Scientist: The target is an AraC-type DNA-binding protein from Chitinophaga sp. CF418, possibly just one domain of it: MELIEITSGTMVGFQSGFVHPDLKILRKLNHLVEIHFKENKAEAFYSEQLGISIKVLNKFLRTYKNTTLHKYIQNRVHAEAISLLIGTIVPIKLIAYELGYSDPAYFNRKFLKREQCTPRNFRGKNSLLK

The starting binder is a nanobody: DVQLQESGGGLVQAGGSLRLSCAASGSLSDMYVVGWWRQAPGKEREFVARIFLNGRIDLADSVKGRFTISIDSAENTLALQMNRLKPEDTAVYYCFALRGTQYWGQGTQVTVSS

Co-folded model of the target and the binder:
């Protein structure tokens, strides 16, 4: 789960006494992504749920998070992959399925490209299981 | 590279509370794992609490219900709130972070008197 931060140490709007409506939208997006990221990686799903266009969501995310909607979703998927690799003994193929990939080979290639390391080797170097 | 510095340790009576803090020179929110381990005299270092990148929190069975771990992203600090402290909690507490490399703090002493 991610919180939206606008300035160092604060979660406030742009003007005195004003709570920026964009913070509420980004909190709703974060909540939806947290619930659905395994089964729905399509930007259109989140746009439809919020009633806000992908273009507008990308503008908000660039402004407040320096990212895009696509990257925001993919970063959440990747954070889950990392956490499962380090914190569990779940077989890598099953991790891929848990994350909503039908093809574990695709998950492996995607992870390798992003981390410059296979999921198996990543787990071997970083696992924290006793 | 990331440097970790603990603070907030000290002497407290059984049943009391302490809050440990760990300041980091790099972003804790970007770490794969952040957490607390402890080592009592004559014992091996043992796990206390950790937060994974996905937000999952693990607590050792011995501290569940008494300790709470959190990250303050604005201050870039990791905290351990320790309540209902017992003499068995007496140890040096170490801040830990993992991102390709393991980072350890120097430790802070917590002493719980009966």
């Amino acid at each position: 789960m991610e919180l939206i931060e606008i300035t160092s140490g604060t979660m406030v709007g742009f003007q005195s006494g004003f709570v920026h409506p964009d913070l509420k939208i980004l909190r709703k997006l974060n909540h939806l992504v947290e619930i659905h990221f395994k089964e729905n990686k399509a930007e259109a799903f989140y746009s439809e749920q919020l009633g806000i266009s992908i273009k507008v969501l990308n503008k908000f995310l660039r402004t407040y998070k320096n990212t895009t909607l696509h990257k925001y979703i993919q970063n959440r998927v990747h954070a889950e992959a990392i956490s499962l690799l380090i914190g569990t003994i779940v077989p890598i193929k099953l991790i891929a399925y848990e994350l909503g990939y039908s093809d574990p080979a695709y998950f492996n290639r995607k992870f390798l490209k992003r981390e410059q390391c296979t999921p198996r080797n990543f787990r071997g170097k970083n696992s924290l299981l006793k | 590279d990331v440097q970790l510095q603990e603070s907030g340790g000290g002497l407290v009576q059984a049943g009391g509370s302490l809050r440990l803090s760990c300041a980091a020179s790099g972003s804790l929110s970007d770490m794969y794992v952040v957490g607390w381990w402890r080592q009592a005299p004559g014992k091996e270092r043992e796990f206390v609490a950790r937060i994974f990148l996905n937000g999952r929190i693990d607590l050792a069975d011995s501290v569940k219900g008494r300790f709470t771990i959190s990250i303050d992203s604005a201050e870039n600090t990791l905290a351990l709130q320790m309540n209902r402290l017992k003499p068995e909690d007496t140890a040096v507490y170490y801040c830990f972070a993992l991102r390709g490399t393991q980072y350890w703090g120097q430790g802070t002493q917590v002493t719980v008197s009966s």

Where do they meet?

Colleague: At a mostly helical patch comprising target residues R76, A79, E80, I82, S83, I86, G87, T88, E115 and F122, plus the tail from N126 to K130. The nanobody's CDR1 lies against target I82, I86 and F122, its CDR2 runs along the helix from A79 to G87, and its CDR3 meets L128. Numbering is sequential along each chain, with no antibody scheme. All structures and binding outcomes here are computed, not measured.

Scientist: Take the starting design as the reference. Does the Y32L/R50M variant lose predicted affinity for the target?

Colleague: Yes, a great deal is predicted to be lost. Binder Y32, in CDR1, rests on target I82, I86 and F122 and hydrogen-bonds to E115, while R50, in CDR2, only grazes target L128. The variant has no reliable docked position. Leucine may cover that hydrophobic patch less well than a ring, but this trial cannot separate the replacements.

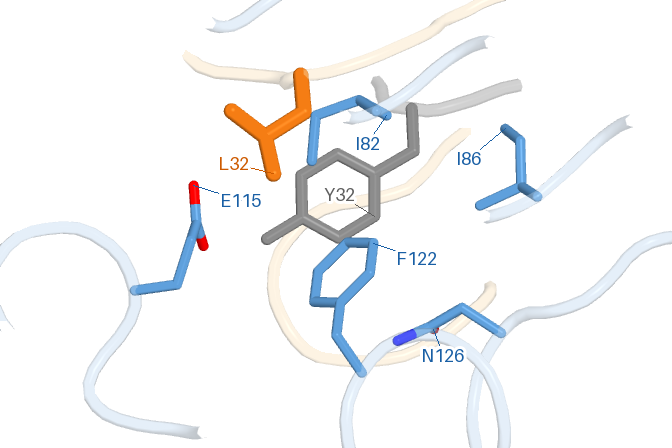
Y32L beside target I82, I86, E115, F122 and N126, with the old side chain gray, the new one orange and target residues blue. These views use one predicted model apiece and draw its polar contacts as dashes; the discussion ignores those that don't recur across predictions.

Scientist: Could Y32F/F96V boost modelled binding?

Colleague: Yes, it likely does, and this becomes the reference. Binder F32 gives up the hydrogen bond to target E115, keeps I82, I86 and F122, and adds N126 as the binder shifts. In CDR3, F96 lay against target L128, whereas V96 makes no lasting contact. I infer that the hydroxyl at 32 is dispensable, though either replacement could supply the gain.

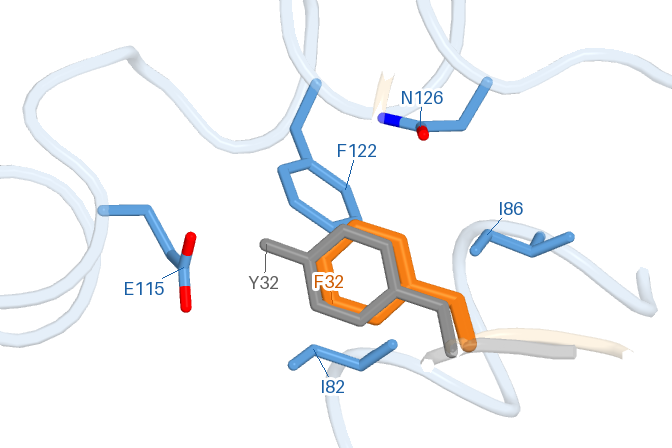
Y32F with target I82, I86, E115, F122 and N126.

Scientist: Characterise the effect of F52M/L98V on binding.

Colleague: Strongly unfavourable in the prediction. Binder F52, in CDR2, covers target S83, I86 and G87, but methionine misses G87. In CDR3, L98 touches target N126, while valine meets L128 instead. The binder moves, and its R56 loses a hydrogen bond to the target's G87 backbone. That weaker hold around G87 may matter, whichever replacement causes it.

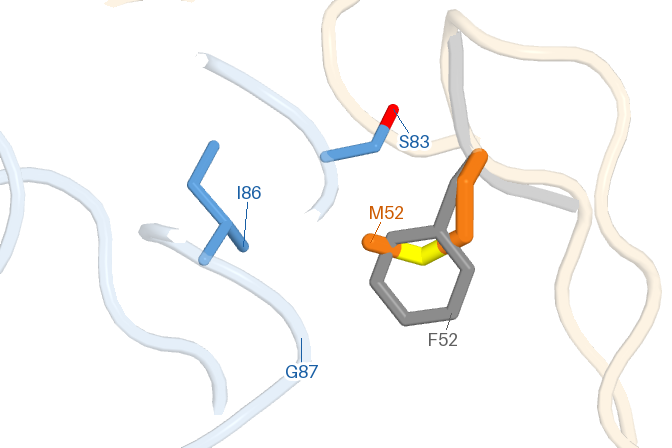
F52M with target S83, I86 and G87.

Scientist: Should I expect V33I/Q102T to leave binding intact, or change it?

Colleague: Expect a large change for the worse. Binder V33, in CDR1, sits against target I86 and L128, and Q102, in CDR3, brushes S127, L128 and L129. No convincing complex emerges for the variant. The extra carbon of isoleucine could crowd a snug spot, although the shorter threonine may also contribute.

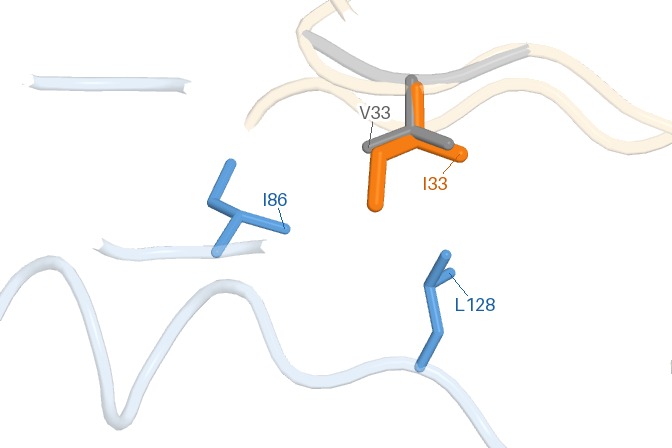
V33I with target I86 and L128, the variant overlaid on the earlier design's pose.

Scientist: Is the F32W variant worth pursuing for binding?

Colleague: Yes, it is predicted to bind better, and it takes over as the reference. Binder W32 touches the same target residues as phenylalanine: I82, I82's helical neighbour I86, F122 and N126. A backbone hydrogen bond from binder G100 to target N126 disappears, so the contacts alone don't explain the gain. Plausibly the broader indole ring buries more of this largely hydrophobic surface.

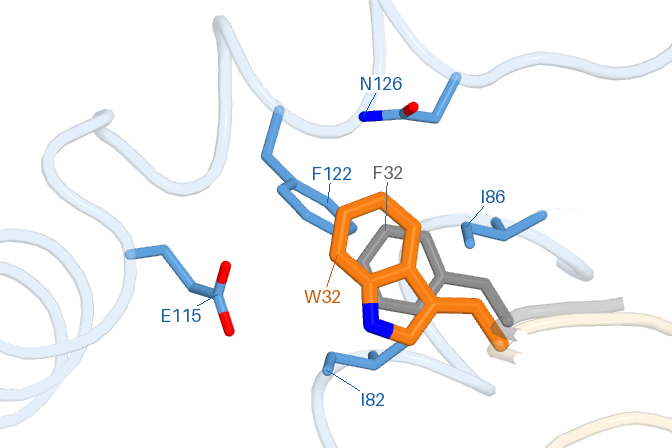
F32W with target I82, I86, E115, F122 and N126.

Scientist: Would F52I disrupt binding in the model?

Colleague: Yes, predicted binding is severely disrupted. The binder's F52 ring lies over target S83, I86 and G87, and with isoleucine the binder finds no dependable placement. Glycine has no side chain, so a flat ring can lie close to the helix there. A branched side chain probably cannot match that fit, despite being hydrophobic.

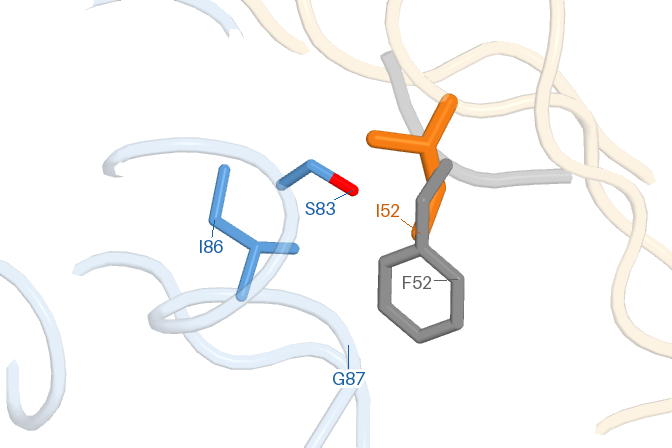
F52I with target S83, I86 and G87.

Scientist: Does the Q102I variant lose predicted affinity?

Colleague: Yes, affinity is predicted to drop. In the current reference, binder Q102 leans on target L128, while isoleucine has no consistent contact. Offering a greasy side chain to a leucine sounds attractive, but glutamine's length and flexibility seem to be what let it reach.

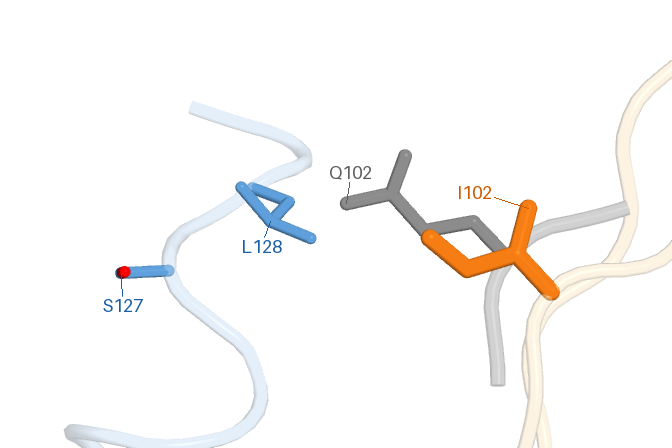
Q102I with target S127 and L128.

Scientist: Could F52N/R56F boost modelled binding?

Colleague: No, it likely reduces binding sharply. Binder F52 covers target S83, I86 and G87, and R56, also in CDR2, both touches G87 and hydrogen-bonds to its backbone. The variant's placement is uncertain. Asparagine offers little hydrophobic surface, and phenylalanine's ring cannot donate that hydrogen bond, so either could be responsible.

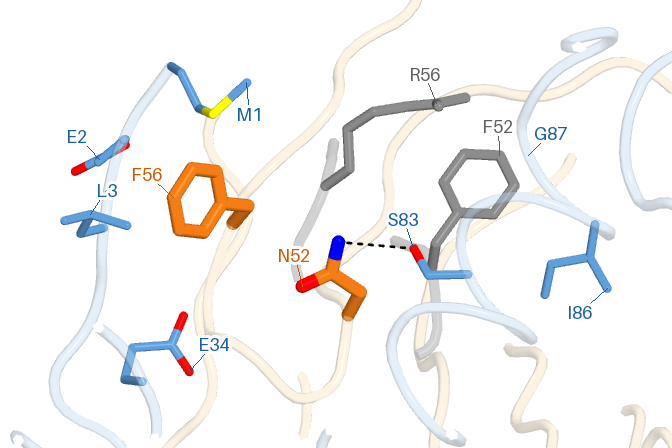
F52N/R56F with target residues including S83, I86 and G87.

Scientist: Characterise the effect of N54Y on binding.

Colleague: Unfavourable: predicted binding suffers. Binder N54, in CDR2, nestles against target E80 and S83, hydrogen-bonding to both, and its backbone also bonds to S83. Tyrosine instead bonds to target N75 and rests on R76 and A79. The binder slides, so its W32 gains target H78, A79 and a hydrogen bond to E115, but leaves I86, F122 and N126. A small amide apparently holds the loop in register, and the new contacts don't compensate.

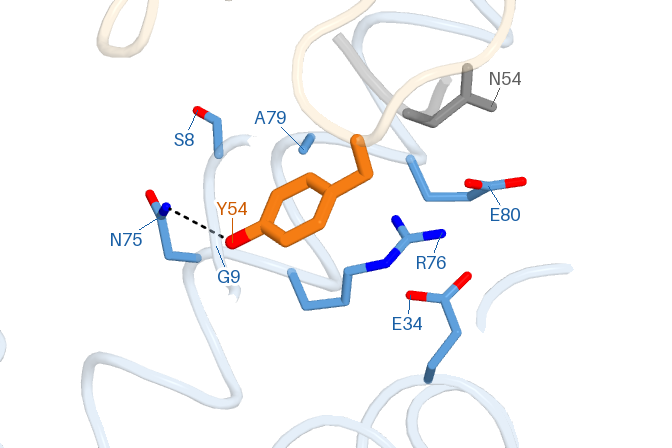
N54Y with target residues including N75, R76, A79 and E80.

Scientist: Should I expect R50Y to leave binding intact, or change it?

Colleague: Change it, much for the worse, according to the prediction. Binder R50 only skims target L128 and L129. Tyrosine presses on L128, and the binder repositions. The stiff ring may gain that contact at the expense of the overall fit, though the contacts don't account for so large a loss.

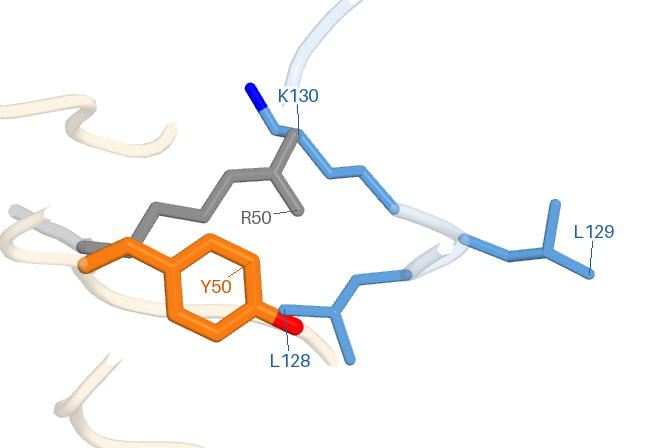
R50Y with target L128, L129 and K130.

Scientist: Is R50M on its own worth pursuing for binding?

Colleague: No, it is predicted to bind worse. Methionine skims target L128 and L129 just as arginine does, but binder R56 no longer rests against target G87. Since both methionine and tyrosine fall short, R50 may help to organise CDR2 or provide a useful charge. This replacement may also have contributed to the loss with Y32L/R50M.

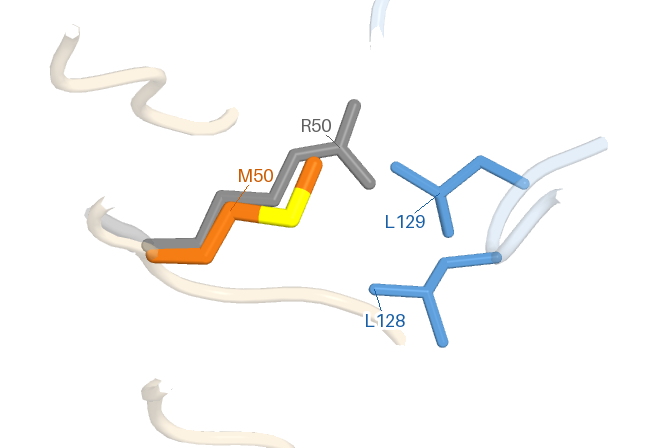
R50M with target L128 and L129.

Scientist: Would W32F/L98Y disrupt binding in the model?

Colleague: Yes, predicted binding is badly disrupted, with no trustworthy arrangement of the complex. In the reference, binder W32 covers target I82, I86, F122 and N126, and L98 touches I86, N126 and L128. Restoring F32 alone would simply return us to the previous reference, which does dock. That points to tyrosine at 98, perhaps too bulky or polar for the space.

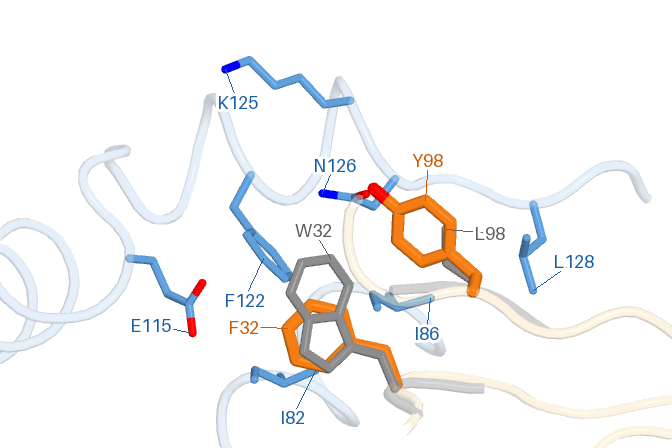
W32F/L98Y with target residues including I82, I86, F122, N126 and L128, the variant overlaid on the earlier design's pose.

Scientist: Does the F52T/R56K variant lose predicted affinity?

Colleague: Yes, the predicted loss is large, and the binder has no well-defined position. Threonine is much smaller than the binder ring that covers target S83, I86 and G87. Lysine retains the charge of R56, but lacks the flat guanidinium group that can bond to the target's G87 backbone. Their separate effects are unknown.

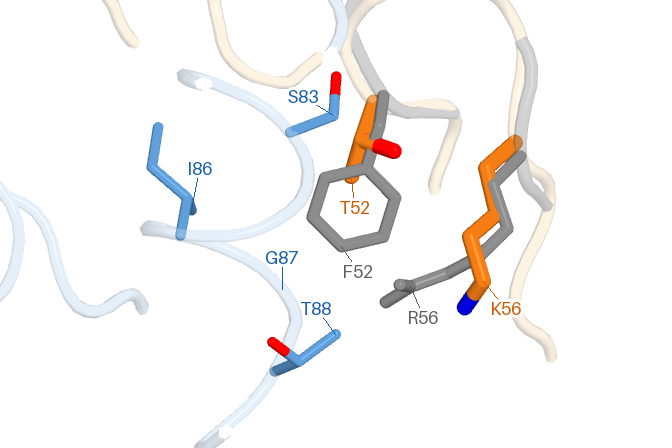
F52T/R56K with target S83, I86, G87 and T88, the variant overlaid on the earlier design's pose.

Scientist: Could F52M/R56S boost modelled binding?

Colleague: No, it likely reduces binding. Binder M52 retains target S83 but loses I86 and G87. Serine at 56 makes no persistent contact, so arginine's hydrogen bond and packing at target G87 are gone. Both replacements withdraw from the end of that helix, which plausibly explains the decline.

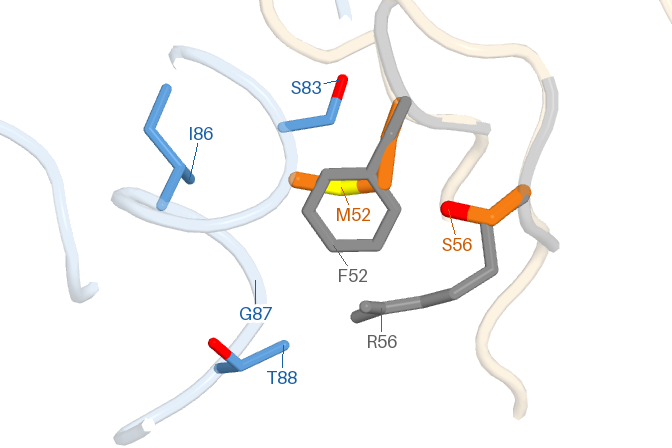
F52M/R56S with target S83, I86, G87 and T88.

Scientist: Characterise the effect of F52Y/N54Q on binding.

Colleague: Very unfavourable in the prediction, with no credible docking. Both replacements look conservative. However, tyrosine adds a hydroxyl to the binder ring lying on target S83, I86 and G87, and glutamine lengthens the side chain that bonds to target E80 and S83. This loop seems to demand exact dimensions, though I can't say at which position.

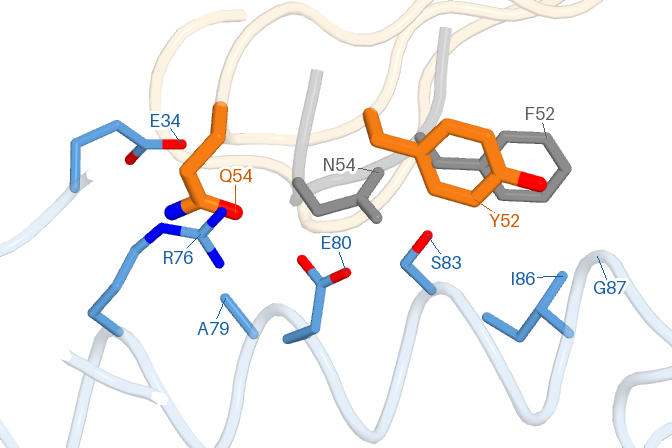
F52Y/N54Q with target residues including E80, S83, I86 and G87.

Scientist: Should I expect L53F to leave binding intact, or change it?

Colleague: Expect it to get far worse. Binder L53, in CDR2, touches target A79, and its backbone hydrogen-bonds to S83. With phenylalanine, the complex cannot be placed with confidence. The larger ring may hold the loop off the helix, disturbing the neighbouring hydrogen bonds.

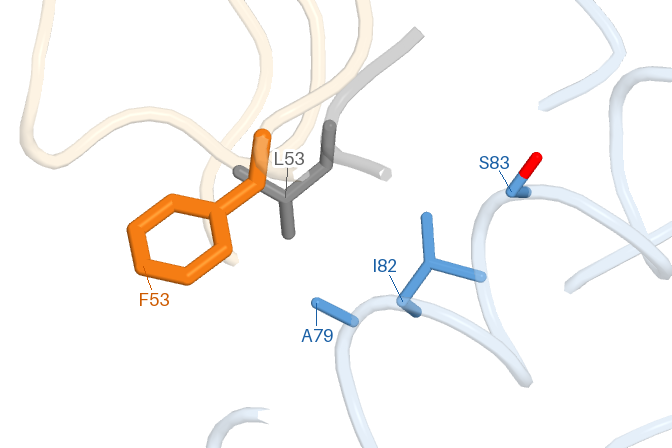
L53F with target A79, I82 and S83.

Scientist: Is the L98Q variant worth pursuing for binding?

Colleague: No, its predicted binding is weaker. Binder L98 bridges target I86, N126 and L128, while glutamine keeps only L128. Elsewhere, binder W32 loses target I86 and binder F52 loses target S83. A polar amide probably suits this spot poorly, and the neighbouring contacts seem to loosen with it.

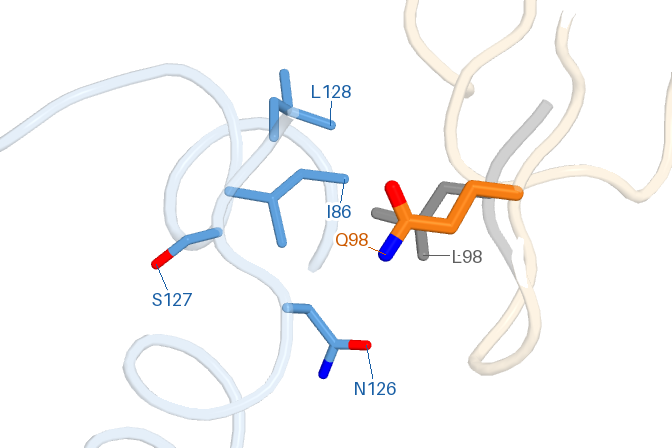
L98Q with target I86, N126, S127 and L128.

Scientist: Would L98F disrupt binding in the model?

Colleague: Yes, binding is predicted to weaken. Phenylalanine keeps target N126 and L128 but misses I86. The binder shifts, taking its W32 off target I86 and its R56 out of packing contact with G87. Taken with the other replacements at 98, this suggests that leucine's shape matters as well as its hydrophobicity.

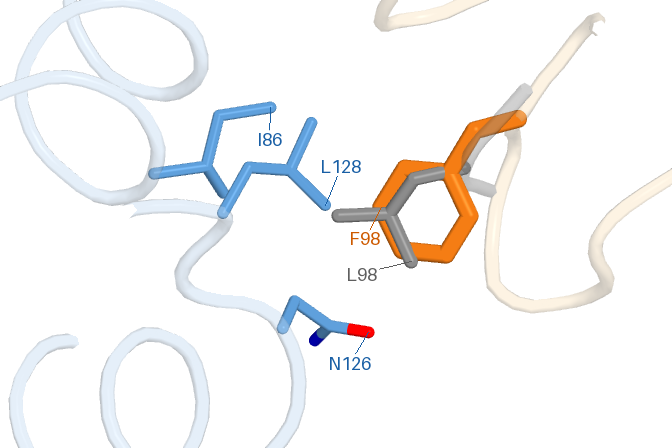
L98F with target I86, N126 and L128.

Scientist: Which design comes out best overall?

Colleague: The one carrying Y32W/F96V relative to the start. It is predicted to bind far better than the starting nanobody, with a confidently modelled interface. Its sequence is: DVQLQESGGGLVQAGGSLRLSCAASGSLSDMWVVGWWRQAPGKEREFVARIFLNGRIDLADSVKGRFTISIDSAENTLALQMNRLKPEDTAVYYCVALRGTQYWGQGTQVTVSS

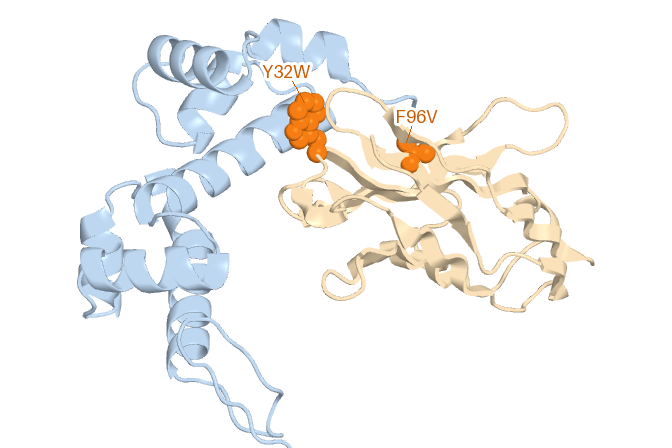
The whole final complex, with the target pale blue, the binder pale orange and the side chains that differ from the start as orange spheres.

Scientist: So what does this target want from a binder?

Colleague: The predictions favour a close hydrophobic fit around target I86. They prefer a large aromatic at binder position 32, with tryptophan the best of those tried, covering target I82, I86, F122 and N126. A hydrogen bond to E115 appears optional. They also favour phenylalanine at binder 52 over target S83, I86 and G87, and leucine at 98 linking I86 to N126 and L128.

Along the target helix, the preferred binder residues are L53 against A79, N54 bonding to E80 and S83, and R56 bonding to the G87 backbone. At the target's tail, binder V33, W37 and Q102 meet L128, and W37, a framework residue, also bonds to the L129 backbone. Binder R50 is worth keeping despite its faint contact. The evidence for V33, V96 and R56 comes only from paired replacements, and W37 is untested.

The predictions argue against losing the ring at binder 52, adding bulk at 53 or 54, putting polar or aromatic side chains at 98, and making 50 or 102 greasier. New contacts are a poor trade when they pull the binder away from target I86 and G87.